Substitutions in a nanobody against a DUF1311 domain-containing protein

Target, the DUF1311 domain-containing protein from Undibacterium: MFATVFALLAHTAWSAQDVAVCANSKNTVELTACMNGQLELKIAKFQKYYLAAQKQDSVVWGSATALIKTQEVWETYLRQHCDSLYRREQGSARFVETAACQLRLYDARIKEIWISHLTYHDATPPVLPDPQP

Starting nanobody, numbered sequentially rather than by an antibody scheme: QVQLVESGGGLVQAGGSLRLSCVVSGSPSSIIALGWYRQAPGKQRELVAAIINVTLEYYVDSVKGRFTISKDNAKKTVYLQMNSLKPEDTADYFCNLIRLGDGIEEVWGQGTQVTVSS

Here is the predicted structure of the unmutated complex.
Amino acid sequence: MFATVFALLAHTAWSAQDVAVCANSKNTVELTACMNGQLELKIAKFQKYYLAAQKQDSVVWGSATALIKTQEVWETYLRQHCDSLYRREQGSARFVETAACQLRLYDARIKEIWISHLTYHDATPPVLPDPQP
Amino acid sequence: QVQLVESGGGLVQAGGSLRLSCVVSGSPSSIIALGWYRQAPGKQRELVAAIINVTLEYYVDSVKGRFTISKDNAKKTVYLQMNSLKPEDTADYFCNLIRLGDGIEEVWGQGTQVTVSS
Repeated sequence: MFATVFALLAHTAWSAQDVAVCANSKNTVELTACMNGQLELKIAKFQKYYLAAQKQDSVVWGSATALIKTQEVWETYLRQHCDSLYRREQGSARFVETAACQLRLYDARIKEIWISHLTYHDATPPVLPDPQP
Repeated sequence: QVQLVESGGGLVQAGGSLRLSCVVSGSPSSIIALGWYRQAPGKQRELVAAIINVTLEYYVDSVKGRFTISKDNAKKTVYLQMNSLKPEDTADYFCNLIRLGDGIEEVWGQGTQVTVSS
């Protein structure tokens, strides 16, 4: 058994490698602007899936109240978690880190909403496509 | 050139509400934060609320649950809804914008006075 010392050959910082679409950014200004653009797209996708989930819950269960309550808790978590990253950093890096934080959390939230509210346990096609990320 | 113009301040009784508005003029690019600061007489300016990146809302602890920051991109306006106002909220309120140019650049409005009487 050959034990190879695993050195982290490269620790990907908060930089463009954490968001592959922004990999061509040349500096922090371009990276932040690119990541904010991706975040705008992600929030719009979230709103689409969230509104569909509210409608589905209203039709199927007569109320979207439980979903709305879980979303309020999730938004509190997102704020507290990503704000903590903002508070610990100085300079422009904090904006890249908080954008990355939000992108990760929105991706996970969209997927969870899709799984829990927009699919069926049988072969019926989902209300919206699998969000993938 | 980017300019910020605040409005909506005034005199209000404790427990009342005000809505501050900040209109962003010019065509700023690379805006990464929009916020409200306040400065009471004899005190340092403090961050009250901000929208960081696109939507991340930040609030100082003393206003959590009472103040709400929001924006309307079509109107290029950021708002601060202030409810359950206390005399301790009396201050000049300033709109602030952070953008990335050659470095971090801050733009400030001229401020709007909020006075909360007991």

Every structure and effect described here is computed, with outcomes drawn from comparing predicted interfaces rather than from measurements.

1. Y58N and Y59D in CDR2, together with G101N in CDR3, are predicted to be deleterious relative to the starting design. Binder Y58 originally rests against target D83 and R87, while Y59 and G101 only graze the target. The candidate has no reliable docked arrangement. Losing the ring at 58 could matter, but the substitutions cannot be judged separately.

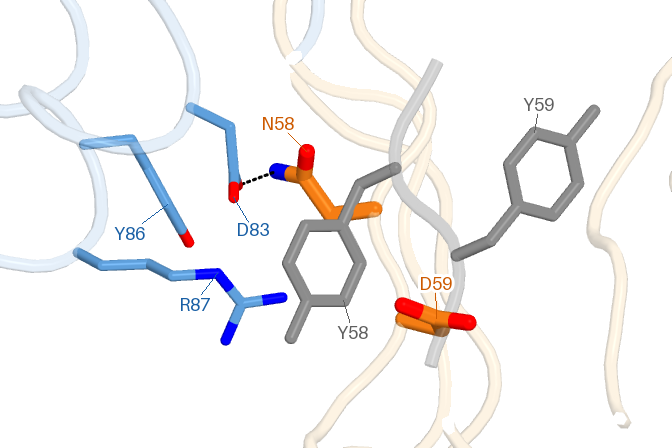
Y58N and Y59D near target D83, Y86 and R87, with old side chains gray, new ones orange and target residues blue. Throughout, dashed lines are the polar contacts of just the one model drawn; only those that persist from model to model count as bonds in the text.

2. L100A in CDR3 is predicted to be neutral. The leucine touches target V29 and T32, and alanine keeps only V29. Elsewhere, binder I104 reaches V29 and the backbone of binder N53 hydrogen-bonds to target Q102, while binder V54 loses target I43. The leucine's bulk seems dispensable, but the starting design stays.

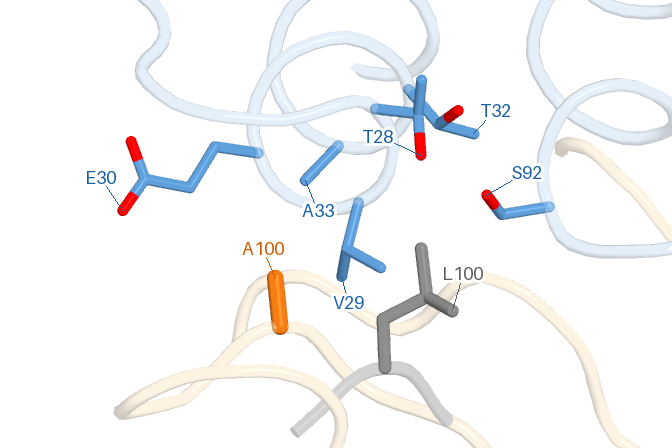
L100A beside target V29, T32 and A33.

3. With I52W, T55F and L56K, all in CDR2, the modelled interaction gets weaker. The original residues meet target Y86 and F95 (from 52), I43 (from 55), and R79, C82 and T98 (from 56). No dependable pose emerges afterwards. Crowding by the new rings is plausible, as is repulsion between the lysine and R79.

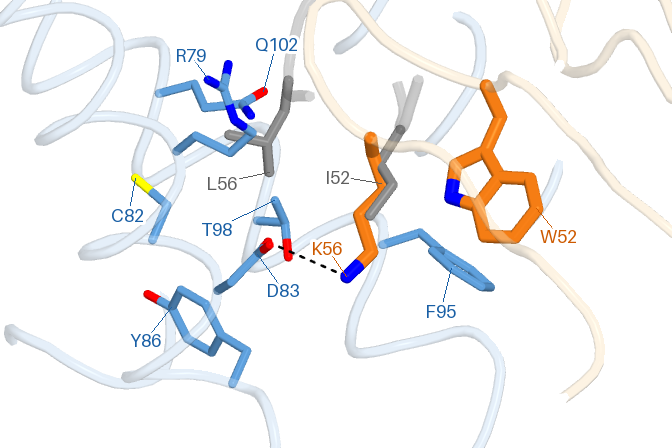
L56K and I52W among target R79, C82, Y86, F95 and T98.

4. I98V in CDR3 is predicted to be beneficial, and the candidate becomes the best design so far. Both side chains lie against target F95, so the contacts do not explain the gain. Valine is also hydrophobic and beta-branched but one carbon smaller, which may let it sit more comfortably beside the ring.

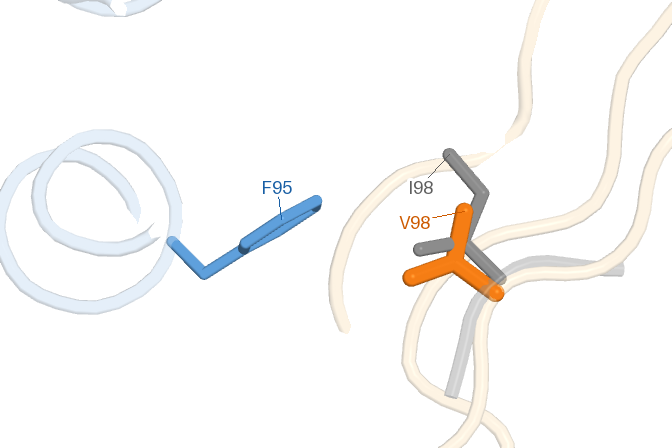
I98V next to target F95.

5. Adding I104F in CDR3 makes the modelled interaction stronger, and it is carried forward with I98V. The isoleucine reaches target S92 and F95, whereas phenylalanine covers these and extends to T28, V29 and T32. In CDR1, binder I32 also gains target N36, and binder A33 gains F95. The broad ring probably helps by spanning a largely nonpolar patch between two helical segments.

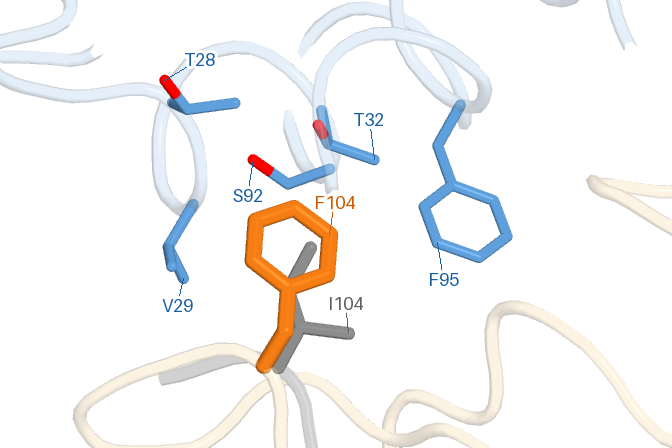
I104F with target T28, V29, T32, S92 and F95.

6. L56Y in CDR2 is predicted to be deleterious. Tyrosine keeps the leucine's contacts with target R79, C82, T98 and Q102 and adds hydrogen bonds to the side chain and backbone of D83, which also forms a salt bridge with binder K64. However, binder N53 loses its hydrogen bonds to T98 and Q102. The larger ring may shift the loop, costing more than the new polar contacts return.

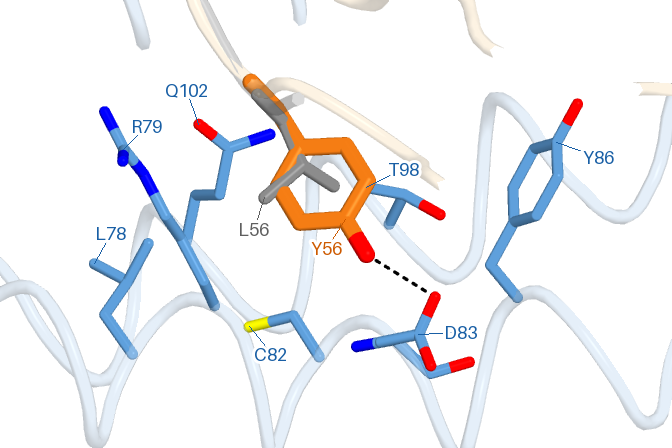
L56Y near target R79, C82, D83, T98 and Q102.

7. The modelled interaction gets weaker with E57P in CDR2. The glutamate only brushes target R79 and D83, and proline actually sits more closely against R79, so contact alone does not account for the result. Possibly the negative charge near the arginine is useful, or proline's restricted backbone suits this stretch poorly.

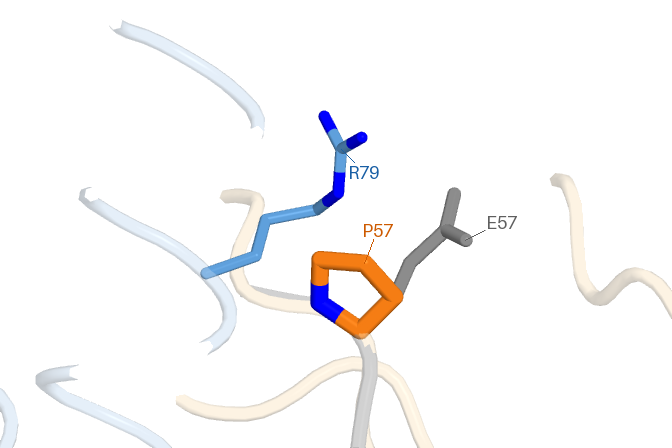
E57P beside target R79.

8. F104V in CDR3 is predicted to be deleterious, so phenylalanine stays. Valine retains target S92 but gives up T28, V29, T32 and F95. Together with the isoleucine comparison, this suggests that position 104 needs reach and surface area as well as hydrophobicity.

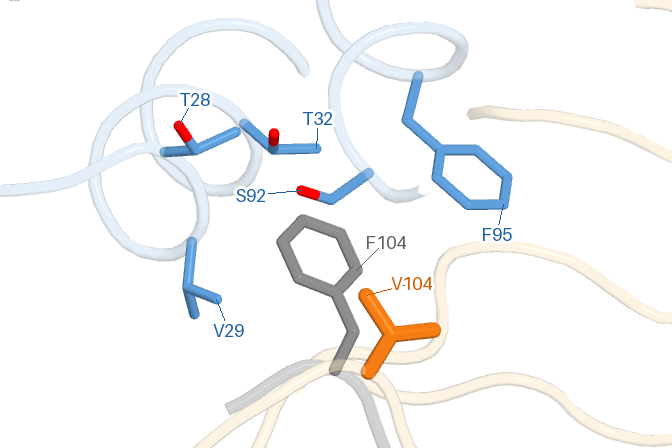
F104V facing target T28, V29, T32, S92 and F95.

9. For I32Q in CDR1, the modelled interaction gets weaker. The isoleucine nestles against target T32, N36 and F95. Glutamine keeps F95 and hydrogen-bonds to N36, but loses T32. Binder N53 also loses its hydrogen bond to the F95 backbone, and binder L56 leaves target T98. A polar amide seems a poor exchange for nonpolar packing here.

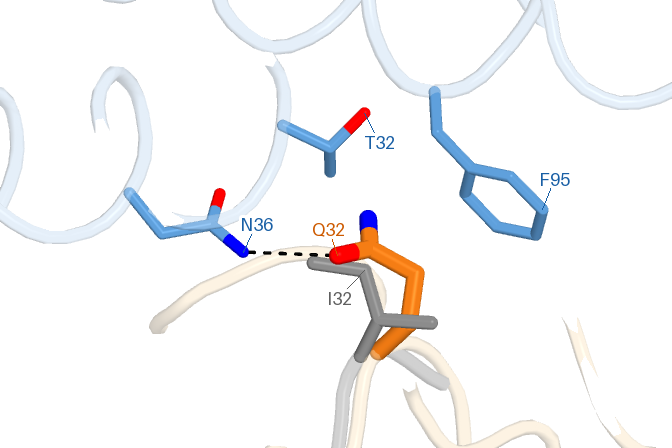
I32Q with target T32, N36 and F95.

10. I52W and N53Y in CDR2, combined with L100T in CDR3, are predicted to be strongly deleterious. In the best design so far, binder N53 hydrogen-bonds to target N36, T98 and Q102 and to the backbone of F95 and A99. Tyrosine is unlikely to reproduce that compact network, and no trustworthy pose is found. Tryptophan beside target Y86 and F95, or threonine beside V29, may also contribute.

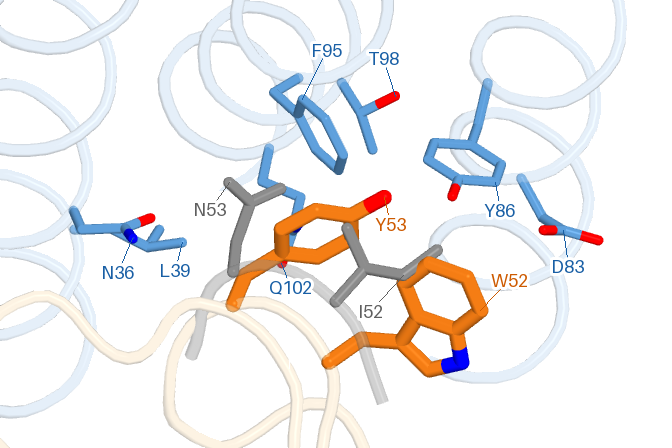
N53Y and I52W near target N36, Y86, F95, T98 and Q102.

11. The modelled interaction gets much weaker with I32L and A33I in CDR1 plus G103S in CDR3. Beforehand, binder I32 and A33 both touch target F95, and G103 skims target V29. The candidate cannot be placed with confidence. Reshaped side chains might crowd F95, or the loop might need glycine's flexibility, but neither idea is tested alone.

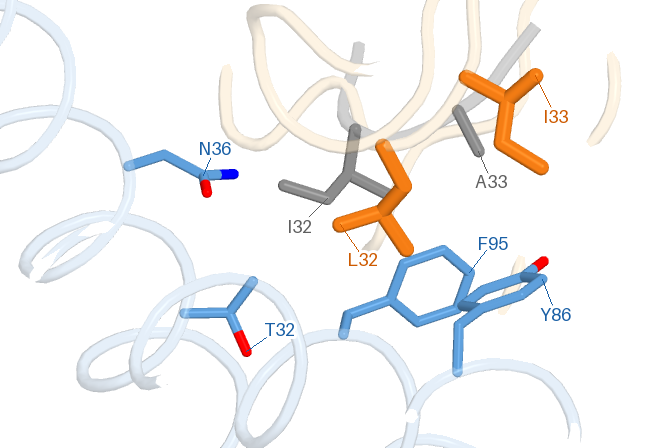
I32L and A33I around target T32, N36 and F95.

12. I32K in CDR1 is predicted to be strongly deleterious by itself, leaving no credible pose. Lysine brings a charge to the spot framed by target T32, N36 and F95, none of which can neutralize it. As with glutamine, the likely lesson is that this site prefers a nonpolar side chain.

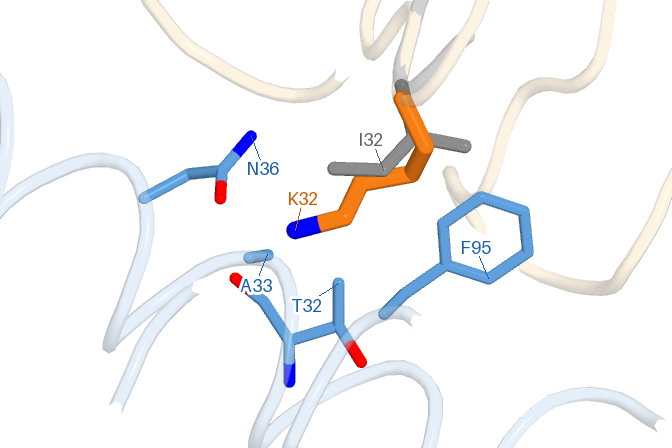
I32K overlaid on the earlier design's pose, with target T32, A33, N36 and F95.

13. With E57Y in CDR2, the modelled interaction gets much weaker. Like glutamate, tyrosine makes only marginal contact with target R79 and D83. Binder T55 gains contact with target I43 and a hydrogen bond to Q102, but binder N53 loses its bonds to Q102 and the F95 backbone, and binder L56 loses Q102. The effect looks indirect, perhaps a displaced loop. Both proline and tyrosine also remove the negative charge, which may matter.

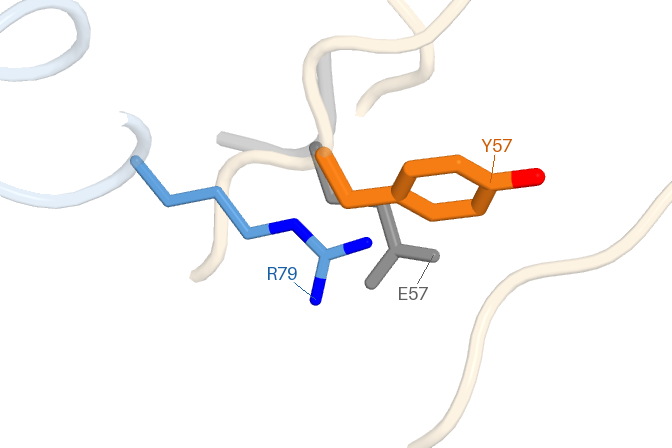
E57Y next to target R79.

14. V54P and Y58F in CDR2, along with G103P in CDR3, are predicted to be strongly deleterious. Binder V54 had been lying against target L39, E40 and I43, and Y58 against D83, Y86 and R87. The new arrangement is too uncertain to read. The prolines could distort their loops, so this says little about the lost tyrosine hydroxyl.

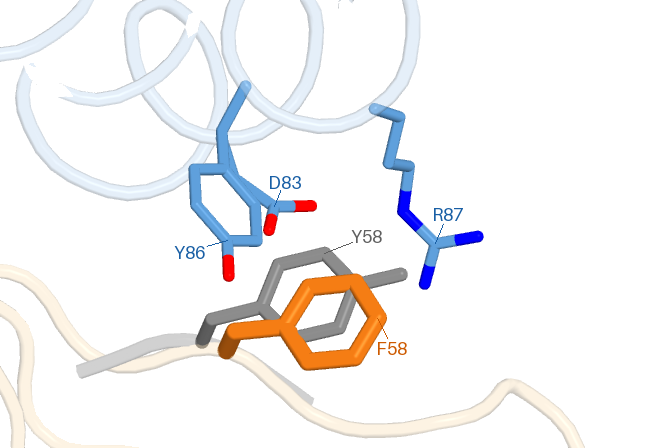
Y58F near target D83, Y86 and R87.

15. Changing consecutive CDR2 residues through I52Q, N53T and V54M makes the modelled interaction much weaker, with no convincing pose. Glutamine puts a polar group by target Y86 and F95, threonine may be too short for asparagine's hydrogen bonds, and methionine lengthens the side chain facing target L39 and I43. Any of these could be responsible.

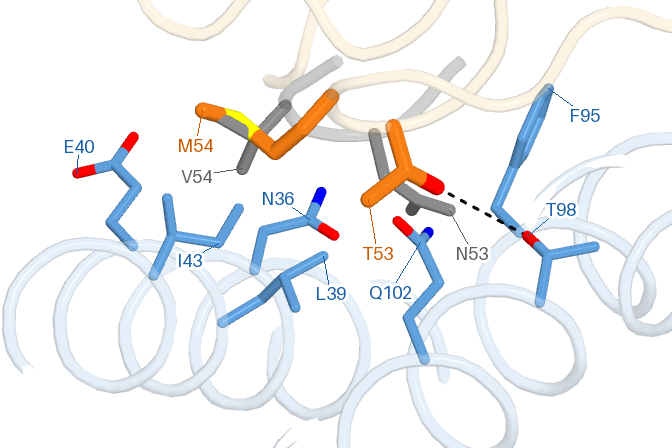
N53T and V54M with target N36, L39, E40, I43, F95 and T98.

16. L56I and Y58R in CDR2, with F104G in CDR3, are predicted to be strongly deleterious, and the docking is again unreliable. Glycine removes the ring at 104, where even valine falls short. Arginine also brings a like charge toward target R87, and isoleucine changes the shape facing target C82 and T98. Their shares cannot be separated.

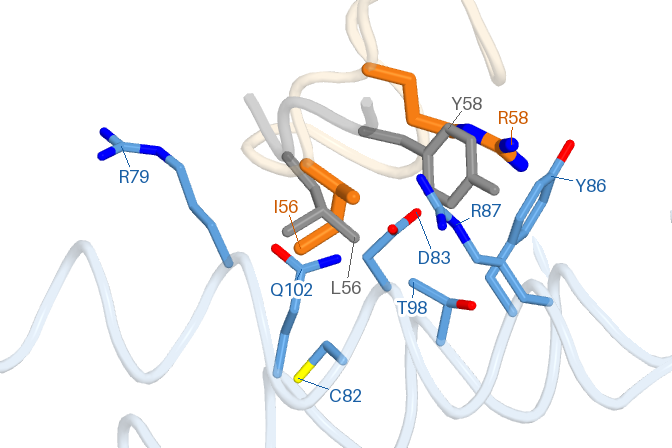
L56I and Y58R beside target R79, C82, D83, Y86 and R87.

17. Y59H in CDR2 is predicted to be neutral and is not kept. Tyrosine only grazes target D83, and histidine grazes D83 and R87. This side chain appears peripheral enough that swapping one ring for another matters little.

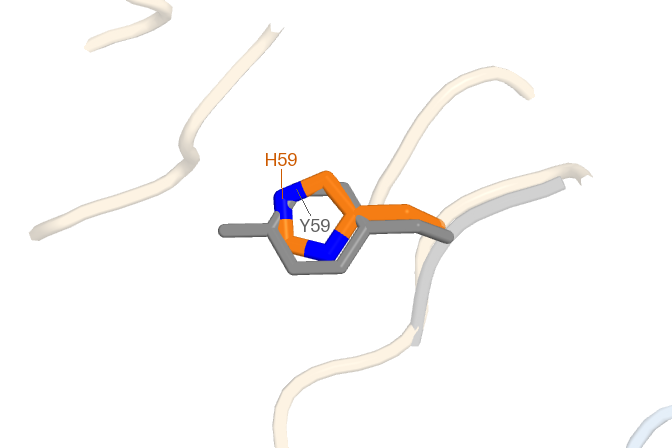
Y59H, with no target residue close enough to be drawn.

18. With I52V and Y58H in CDR2 and L100A in CDR3, the modelled interaction gets stronger, and all are kept. Valine preserves the contacts with target Y86 and F95. Histidine stays against target Y86 and R87 and now hydrogen-bonds to D83, while alanine largely withdraws from target V29, T32 and A33. Binder N53 settles against F95 and bonds to Q102 through its backbone instead, and binder V54 gains target N36. Binder I32 loses N36, and binder A33 loses F95. Since L100A alone was neutral in the starting design, the CDR2 changes are plausible contributors, but neither is isolated.

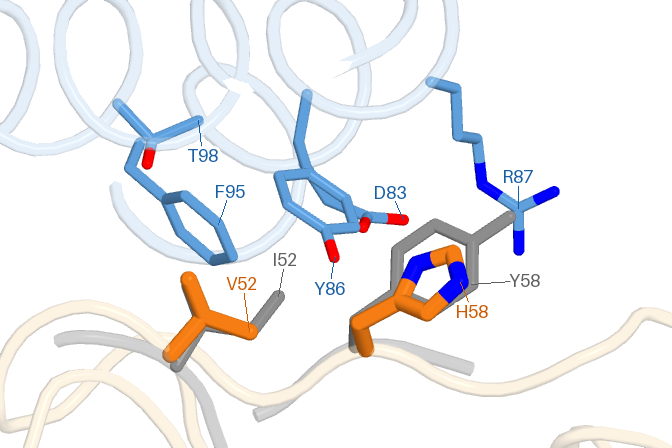
Y58H and I52V with target D83, Y86, R87 and F95.

The best design overall carries I52V, Y58H, I98V, L100A and I104F. Its modelled interaction is much stronger than the starting design's, although the predicted interface is only moderately confident.

Final nanobody: QVQLVESGGGLVQAGGSLRLSCVVSGSPSSIIALGWYRQAPGKQRELVAAIVNVTLEHYVDSVKGRFTISKDNAKKTVYLQMNSLKPEDTADYFCNLVRAGDGFEEVWGQGTQVTVSS

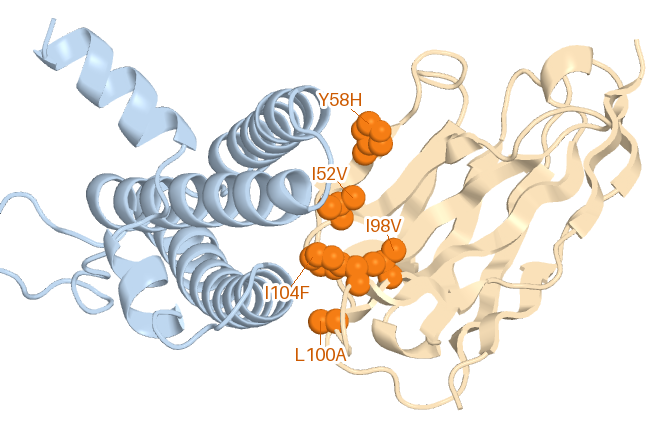
The final complex, with the target pale blue, the binder pale orange and side chains that differ from the start as orange spheres.

The predictions favor a binder that surrounds target F95 with well-fitted nonpolar groups: isoleucine at 32, valine or isoleucine at 52, and phenylalanine at 104, which also reaches target T28 and V29. Valine is preferred to isoleucine at 98, and position 100 needs little bulk.

CDR2 supplies the polar contacts and much of the remaining packing. The favored design keeps N53 hydrogen-bonded to target N36, T98 and the F95 backbone, V54 against target L39 and I43, and L56 against target C82 and T98. Glutamate stays at 57, and histidine at 58 suits the site by target D83, Y86 and R87, although it is tested only in combination.

The predictions disfavor glutamine or lysine at 32, tyrosine at 56, proline or tyrosine at 57, and smaller side chains at 104. Tryptophan at 52 and replacements of N53 or V54 appear only in weaker combinations, so those warnings are less certain. Above all, be wary of a new hydrogen bond that comes at the expense of those N53 already makes.